The target was adenine phosphoribosyltransferase from Naumannella halotolerans.

Target sequence: MHETTQSVQIGSWTAELPVIPISDTRAITLLMTIDHGVRFIETVGAELAERFRDDRIDIVATAATLGIPLAVEVSRALGLDDYLVLQKSRKVHLKDALRATLTSITSHGKQELMLDRARLDAVRGRRVLFVDDVISTGSSAVAALDLLHSAGGDVVGAGFLLQEEDAGADEVQARGVRLVTLGRISLREL

Starting minibinder sequence: EKRNYTVKRSLFVLEDEEDPPVEYFLTLYFNHAETGKFLHRYKVPFKLPKDTSEEKVEKIADEIEEKVVEIAEEEIEELIEELEQ

Computed backbone of the complex, before any changes:
């Protein structure tokens, strides 16, 4: 199989991203934030943060795992020392202490996104900026926004490095959350 | 059916093995039916005994949602009128 790349603009950064076939007729452009070094994430994180400079953000939240470096750099650029990571595994178990989690119960066996009870005070009554690498269908972003809202946070905005299509973006905006994306990619037809 | 808005909901549970009863958070999002634009969000906390079945929790959430929609309808219609201007 021959590898190809696509040049993609993410804010001011031009990234060369692999294009991966997913079927005989379609391919995706893959962004692995952890593969592009420190300067990349610092640059795009600062640019994303700039789009929310005037929103009085109290805390940045992201979902594990690829969003974490972005959350760190956005937090740094906004002058925030703390940040919040939402867990994706419903099988997270206590190692040595009991803890509470806030999980969805909309249907059995569905993806659960969780927030440790110990972190509720970091969210409750706070202005939250949610960040992640890519928004596509929006199912992950929506789960995060709903969880943060349930925890008592005011999710002021959501920021992503790349947007694939419009469905996910529409779902975020339908929750009253301001959306910023630094670039776009399309589902590529072969 | 005559509503100019739609309602979406999420229901989250705060599981705390140390401190029953179990606390739930029902969030309701109201959107303009035609445009999909956001109108308002309501959050309703409630507590139930630990042994409450998921089926019963869902039924209670349905009842709470119905009550909130009844109470909120006038405010939501006012928001719709403002948007349509």
């Amino acid at each position: 199989m021959h590898e190809t790349t696509q040049s993609v603009q993410i804010g001011s950064w031009t990234a060369e991203l692999p294009v991966i076939p997913i079927s005989d007729t379609r391919a995706i452009t893959l962004l692995m934030t952890i593969d592009h070094g420190v300067r990349f994430i610092e640059t795009v994180g600062a640019e994303l943060a700039e789009r929310f400079r005037d929103d009085r953000i109290d805390i940045v939240a992201t979902a594990a795992t690829l969003g974490i470096p972005l959350a760190v750099e956005v937090s740094r650029a906004l002058g925030l020392d703390d940040y919040l990571v939402l867990q994706k595994s419903r099988k997270v178990h206590l190692k040595d202490a009991l803890r509470a989690t806030l999980t969805s119960i909309t249907s059995h066996g569905k993806q659960e996104l969780m927030l440790d009870r110990a972190r509720l005070d970091a969210v409750r009554g706070r202005r939250v900026l949610f960040v992640d690498d890519v928004i596509s269908t929006g199912s992950s972003a929506v789960a995060a926004l709903d969880l943060l809202h349930s925890a008592g946070g005011d999710v002021v905005g959501a920021g992503f490095l790349l947007q694939e299509e419009d469905a996910g973006a529409d779902e975020v905006q339908a929750r009253g959350v301001r959306l910023v994306t630094l670039g776009r990619i399309s589902l590529r037809e072969l | 059916e005559k509503r100019n808005y739609t309602v979406k909901r999420s229901l989250f549970v705060l599981e705390d093995e140390e401190d029953p009863p179990v606390e739930y958070f029902l969030t309701l999002y109201f959107n303009h039916a035609e445009t999909g634009k956001f109108l308002h969000r309501y959050k309703v906390p409630f507590k139930l005994p630990k042994d409450t079945s998921e089926e019963k929790v869902e039924k209670i959430a349905d009842e709470i949602e119905e009550k909130v929609v009844e109470i909120a309808e006038e405010e939501i219609e006012e928001l719709i009128e403002e948007l349509e201007q």

All structures and binding changes described here were predicted by computation, and none was checked by experiment.

## Mutant 1: L14I/D16E

L14I/D16E was expected to be a weaker binder than the starting design, which served as the reference. Leu14, in the binder's first strand, had rested against target Ala100, as had the nearby loop residue Asp16, which also formed a salt bridge with target Arg117. Both mutations conserved chemistry while altering shape or reach, but the mutant could not be placed reliably, leaving the cause unresolved.

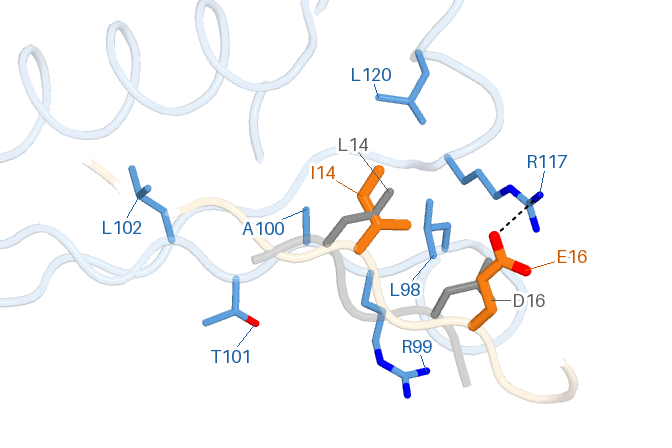
L14I/D16E near target Ala100, Leu102 and Arg117, with old side chains gray, new ones orange and target residues blue. Dashes in these pictures mark polar contacts in a single prediction; the text counts only contacts that most of the models share.

## Mutant 2: E18D/F25I

E18D/F25I was expected to be a weaker binder. The binder's loop residue Glu18 had only grazed target Leu98, whereas Phe25, in its second strand, lay against target Leu102. Isoleucine may have covered that leucine less well than an aromatic ring, although no dependable complex was available to show this.

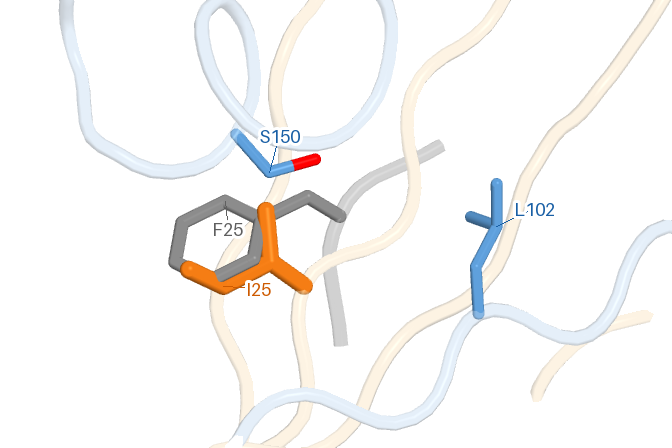
F25I beside target Leu102 and Ser150.

## Mutant 3: S10N/F25Q

A much weaker binder was expected from S10N/F25Q, whose position on the target was uncertain. Binder Ser10, in the first strand, had contacted target Asp146. Asparagine added bulk there, while glutamine replaced the hydrophobic partner of target Leu102 with a polar one. Either could have been responsible.

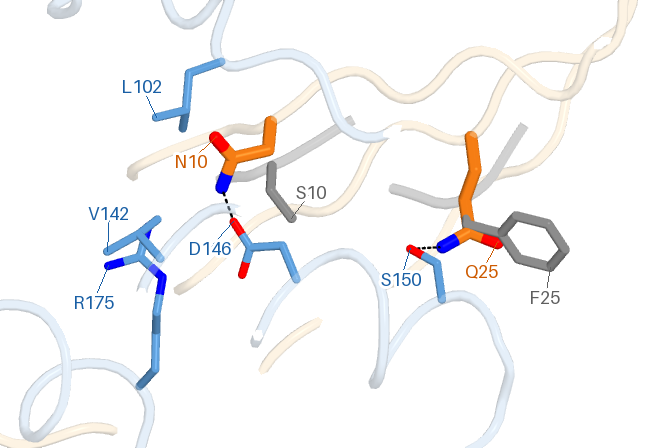
S10N/F25Q with target Leu102, Asp146 and Ser150.

## Mutant 4: F12A/E54D

F12A/E54D was expected to be a stronger binder and became the reference. Binder Phe12 had lain between target strand residues Leu102 to Ser104 and target Asp146, Leu147 and Ser150; alanine touched only Leu102. In the binder's helix, Asp54 lost the marginal contact of Glu54 with target His108. The ring may have crowded the interface, although the two mutations were not separated.

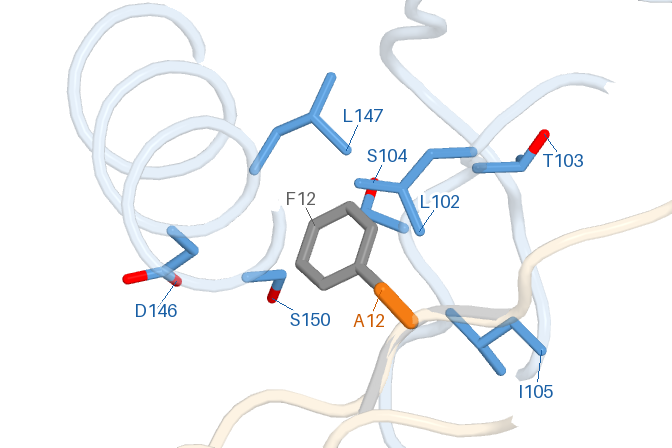
F12A among target Leu102, Ser104, Asp146 and Ser150.

## Mutant 5: L11V/E15R/F25L

With L11V/E15R/F25L, the expectation was a much weaker binder. Binder Leu11 and Glu15 had made backbone hydrogen bonds to target Ile105 and Thr101, respectively, and Phe25 had contacted target Leu102 and Ser150. Smaller hydrophobic side chains or the charge reversal may have disturbed this strand pairing, but no trustworthy arrangement emerged to distinguish them.

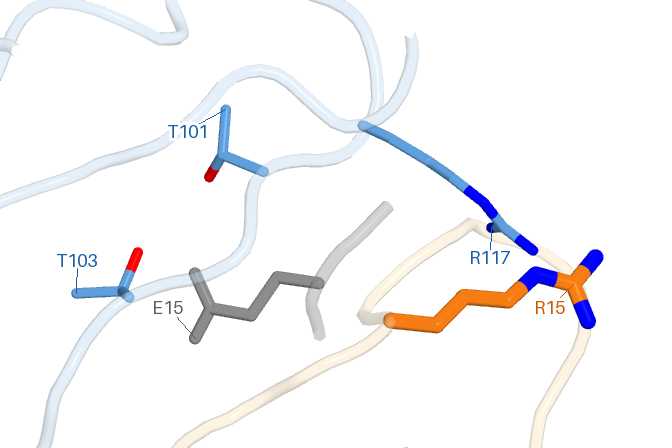
E15R, laid onto the earlier design's pose, near target Thr101, Thr103 and Arg117.

## Mutant 6: V13T/N31W

V13T/N31W was expected to be a much weaker binder and had no well-defined placement. Binder Val13 had paired its backbone with target Thr103 and leaned on Ile105, while Asn31, in the second strand, hydrogen-bonded to the backbone of target Ala174. Threonine brought a hydroxyl to a hydrophobic contact, and tryptophan was plausibly too large to reproduce the asparagine's bond.

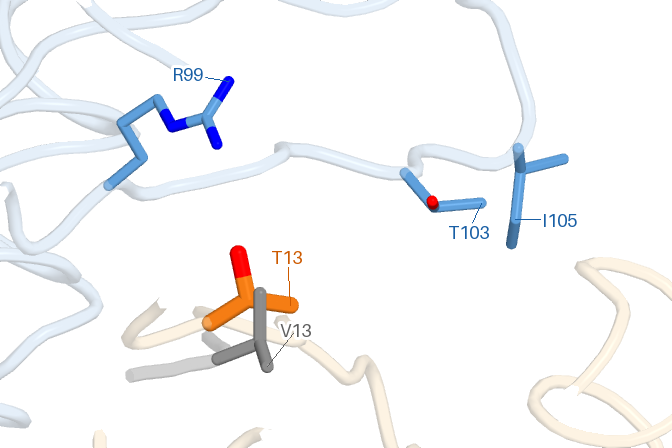
V13T beside target Thr103 and Ile105.

## Mutant 7: V13R/E17G

For V13R/E17G, a much weaker binder was expected. Arginine put a charge where binder Val13 had met hydrophobic target Ile105, and glycine removed the loop side chain that had contacted target Ala97. An unsuitable neighbour for Ile105 or a looser loop could explain the result, but the complex was too uncertain to tell.

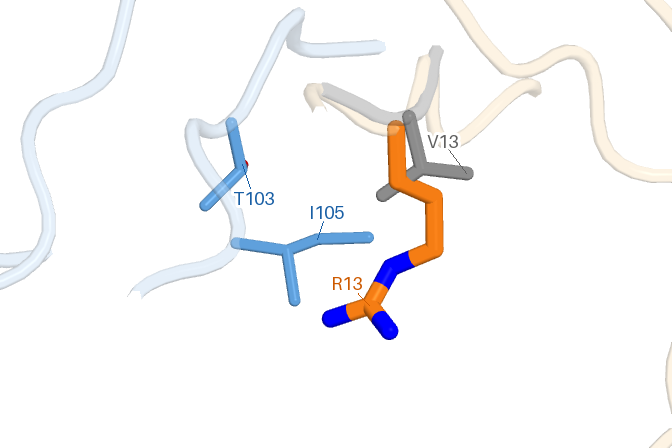
V13R with target Thr103 and Ile105.

## Mutant 8: A12N/V13Y/L14M

A12N/V13Y/L14M was expected to be a comparable binder, and the reference was retained. Binder Asn12 gave up target Leu102 but hydrogen-bonded to target Ser150 and the backbones of Ile105 and Asp146. Tyr13 preserved the strand pairing, and Met14 kept target Leu102 and Leu120 while exchanging Arg117 for Ala100 and Thr101. The new hydrogen bonds may only have repaid the cost of removing water from a polar amide.

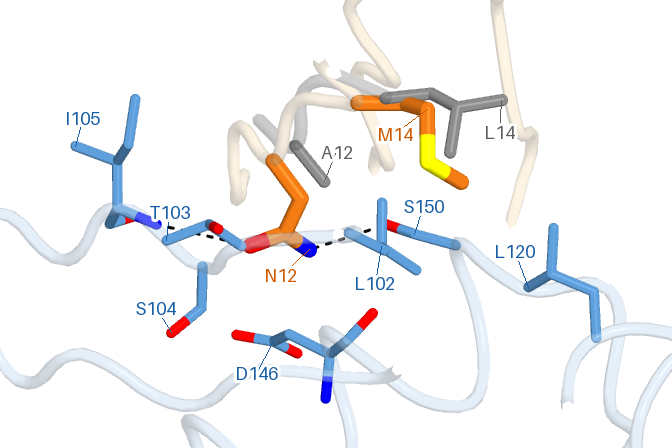
A12N/L14M among target Leu102, Ile105, Leu120, Asp146 and Ser150.

## Mutant 9: D16E/F38L

The D16E/F38L mutant was expected to be a much weaker binder. In the reference, binder Asp16 touched target Ala100, and the loop residue Phe38 covered target Ala174, Arg175 and Gly176. Leucine lacked a flat face for this helix end, but the mutant had no reliable placement, and D16E, also present in mutant 1, could equally have contributed.

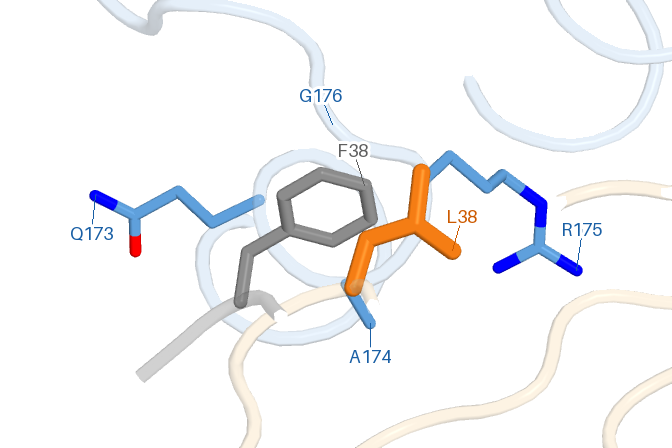
F38L beside target Ala174, Arg175 and Gly176.

## Mutant 10: R9K/V13Y/T27V

R9K/V13Y/T27V was expected to be a much stronger binder and replaced the reference. Binder position 9 made no persistent contact before or after. In the second strand, Val27 settled against target His149 and Ser150, which threonine had only brushed, perhaps because a methyl group suited that surface better than a hydroxyl. Tyr13, unlike in mutant 8, held no consistent contact, so the interface only partly explained the gain.

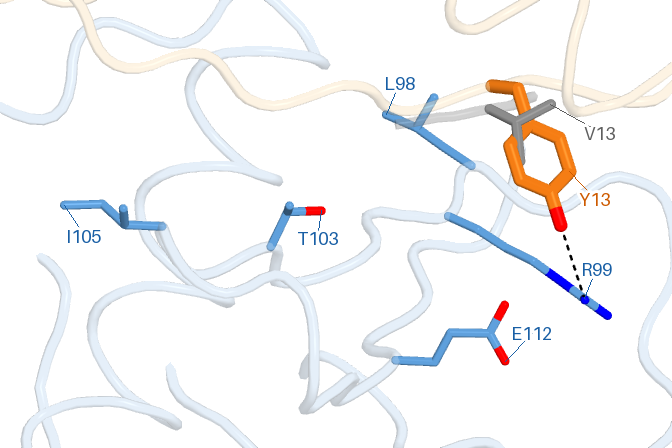
V13Y near target Arg99, Thr103, Ile105 and Glu112.

## Mutant 11: L14W/Y29Q

A much weaker binder was expected for L14W/Y29Q. Binder Trp14 kept target Arg117 and Leu120 and added Ala100, Thr101 and Leu102. In the second strand, Gln29 lost the tyrosine's hydrogen bonds to target Asp146 and His149, bonding instead to the Ala174 backbone. Binder Arg41 traded its salt bridge with target Asp154 for a bond to the Arg175 backbone, and Phe25 and Val27 lost target Ser150 and His149, respectively. Together these shifts suggested a loosened hold on the helix bearing His149.

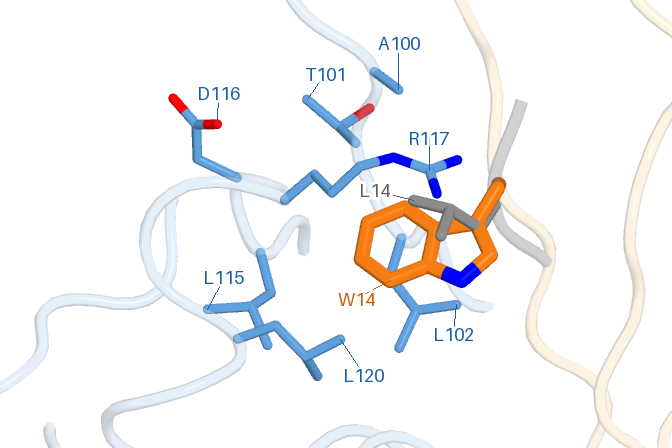
L14W among target Ala100, Leu102, Arg117 and Leu120.

## Mutant 12: S10P/L14G

S10P/L14G was expected to be a much weaker binder, with no credible bound arrangement. Proline replaced the binder serine beside target Asp146, and glycine removed the leucine that met target Arg117 and Leu120. Proline's missing backbone NH may have disrupted the first strand, and glycine left nothing to cover Leu120.

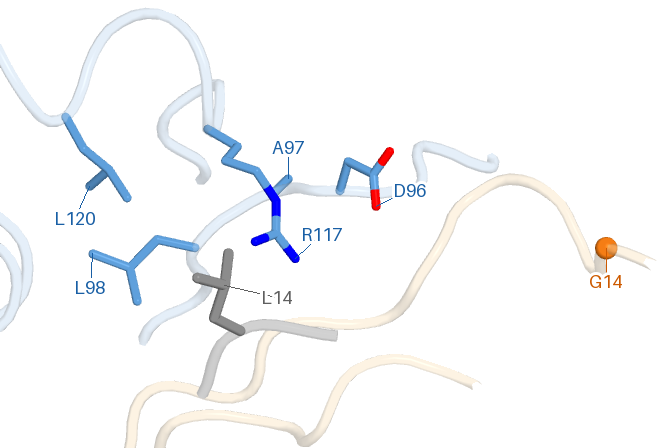
L14G, laid onto the earlier design's pose, with target Leu98, Arg117 and Leu120.

## Mutant 13: S10G/K43V

The expectation for S10G/K43V was a stronger binder, and it became the reference. Binder Gly10 only skimmed target Ile105 and Asp146, while Val43, in the third strand, lost the lysine's hydrogen bond to the target Ser150 backbone. Binder Lys8 gained contact with target Ala174, but Val27 left His149 and Ser150, and Tyr29 lost its packing against Asp146. Smaller side chains may have eased the fit, though the contacts did not explain the improvement.

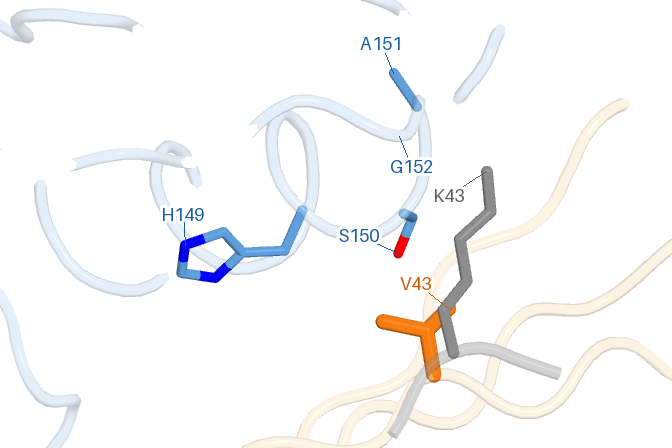
K43V beside target His149 and Ser150.

## Mutant 14: D51G/E77L

D51G/E77L was expected to be neither a stronger nor a weaker binder, so the reference stood. Neither position, one in a binder loop and one in its helix, engaged the target before or after, although binder Val27 regained contact with target Ser150.

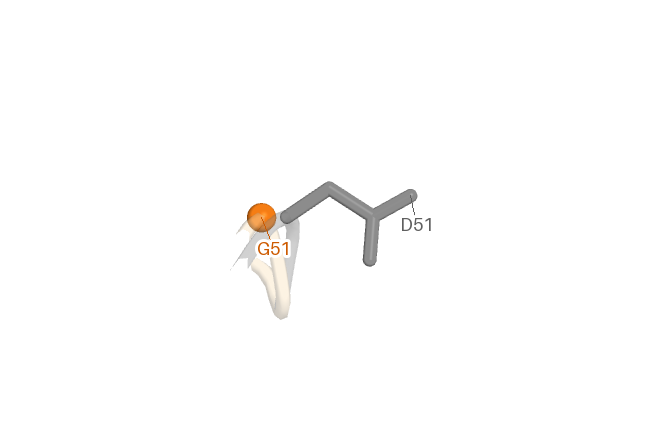
D51G, with no target residue close enough to be drawn.

## Mutant 15: E17P/Y42I/E74D

E17P/Y42I/E74D was expected to be a much weaker binder and was not adopted. Binder position 17 shifted its slight contact from target Arg99 to Lys95 and Asp96, and Ala12 lost target Leu102. Positions 42, in the third strand, and 74, in the helix, had no lasting target contact. These modest changes hardly explained the decline, which may have reflected strain in the binder's own fold.

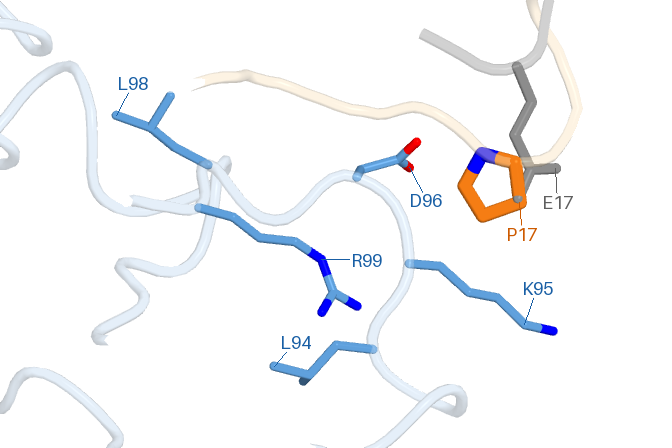
E17P near target Lys95, Asp96 and Arg99.

## The final design and the target's preferences

The best design was mutant 13, which combined F12A/E54D, R9K/V13Y/T27V and S10G/K43V and was expected to be a much stronger binder than the starting design.

Final sequence: EKRNYTVKKGLAYLEDEEDPPVEYFLVLYFNHAETGKFLHRYVVPFKLPKDTSDEKVEKIADEIEEKVVEIAEEEIEELIEELEQ

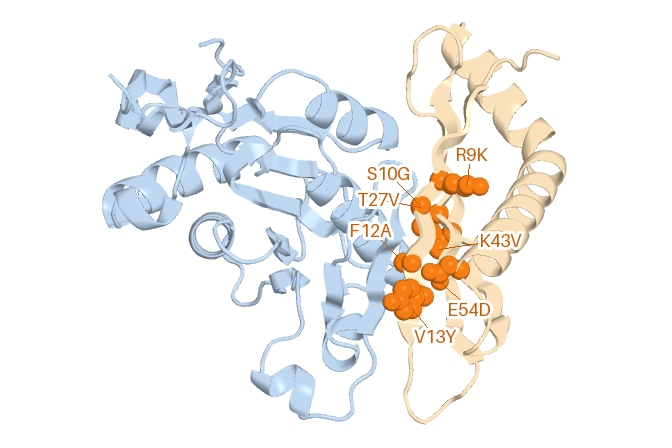
The final complex, with the target pale blue, the binder pale orange and side chains differing from the start as orange spheres.

The predictions favored a binder strand paired with the target's strand, through backbone hydrogen bonds from Leu11, Tyr13 and Glu15 to target Ile105, Thr103 and Thr101, respectively. Along it, they favored small residues at positions 10 and 12, although asparagine was tolerated at 12. Position 13 suited valine or tyrosine, which in the final model again lay against target Thr103 and Ile105. Position 14 suited leucine or methionine against target Leu102 and Leu120, with Asp16 nearby to pair with target Arg117.

Beyond this strand, the favored designs kept aromatic side chains: Phe25 on target Leu102, Tyr29 hydrogen-bonded to Asp146 and His149, and Phe38 over Ala174 to Gly176. Binder Asn31 bonded to the target Ala174 backbone, and Arg41 engaged target His149 and Asp154. Valine at positions 27 and 43 accompanied predicted gains.

The predictions disfavored mutants that replaced those aromatic residues, lengthened Asp16, or carried asparagine or proline at position 10, threonine or arginine at 13, or isoleucine, tryptophan or glycine at 14. Because every mutant combined mutations, these preferences remained inferences, and additional contacts alone did not signal stronger predicted binding.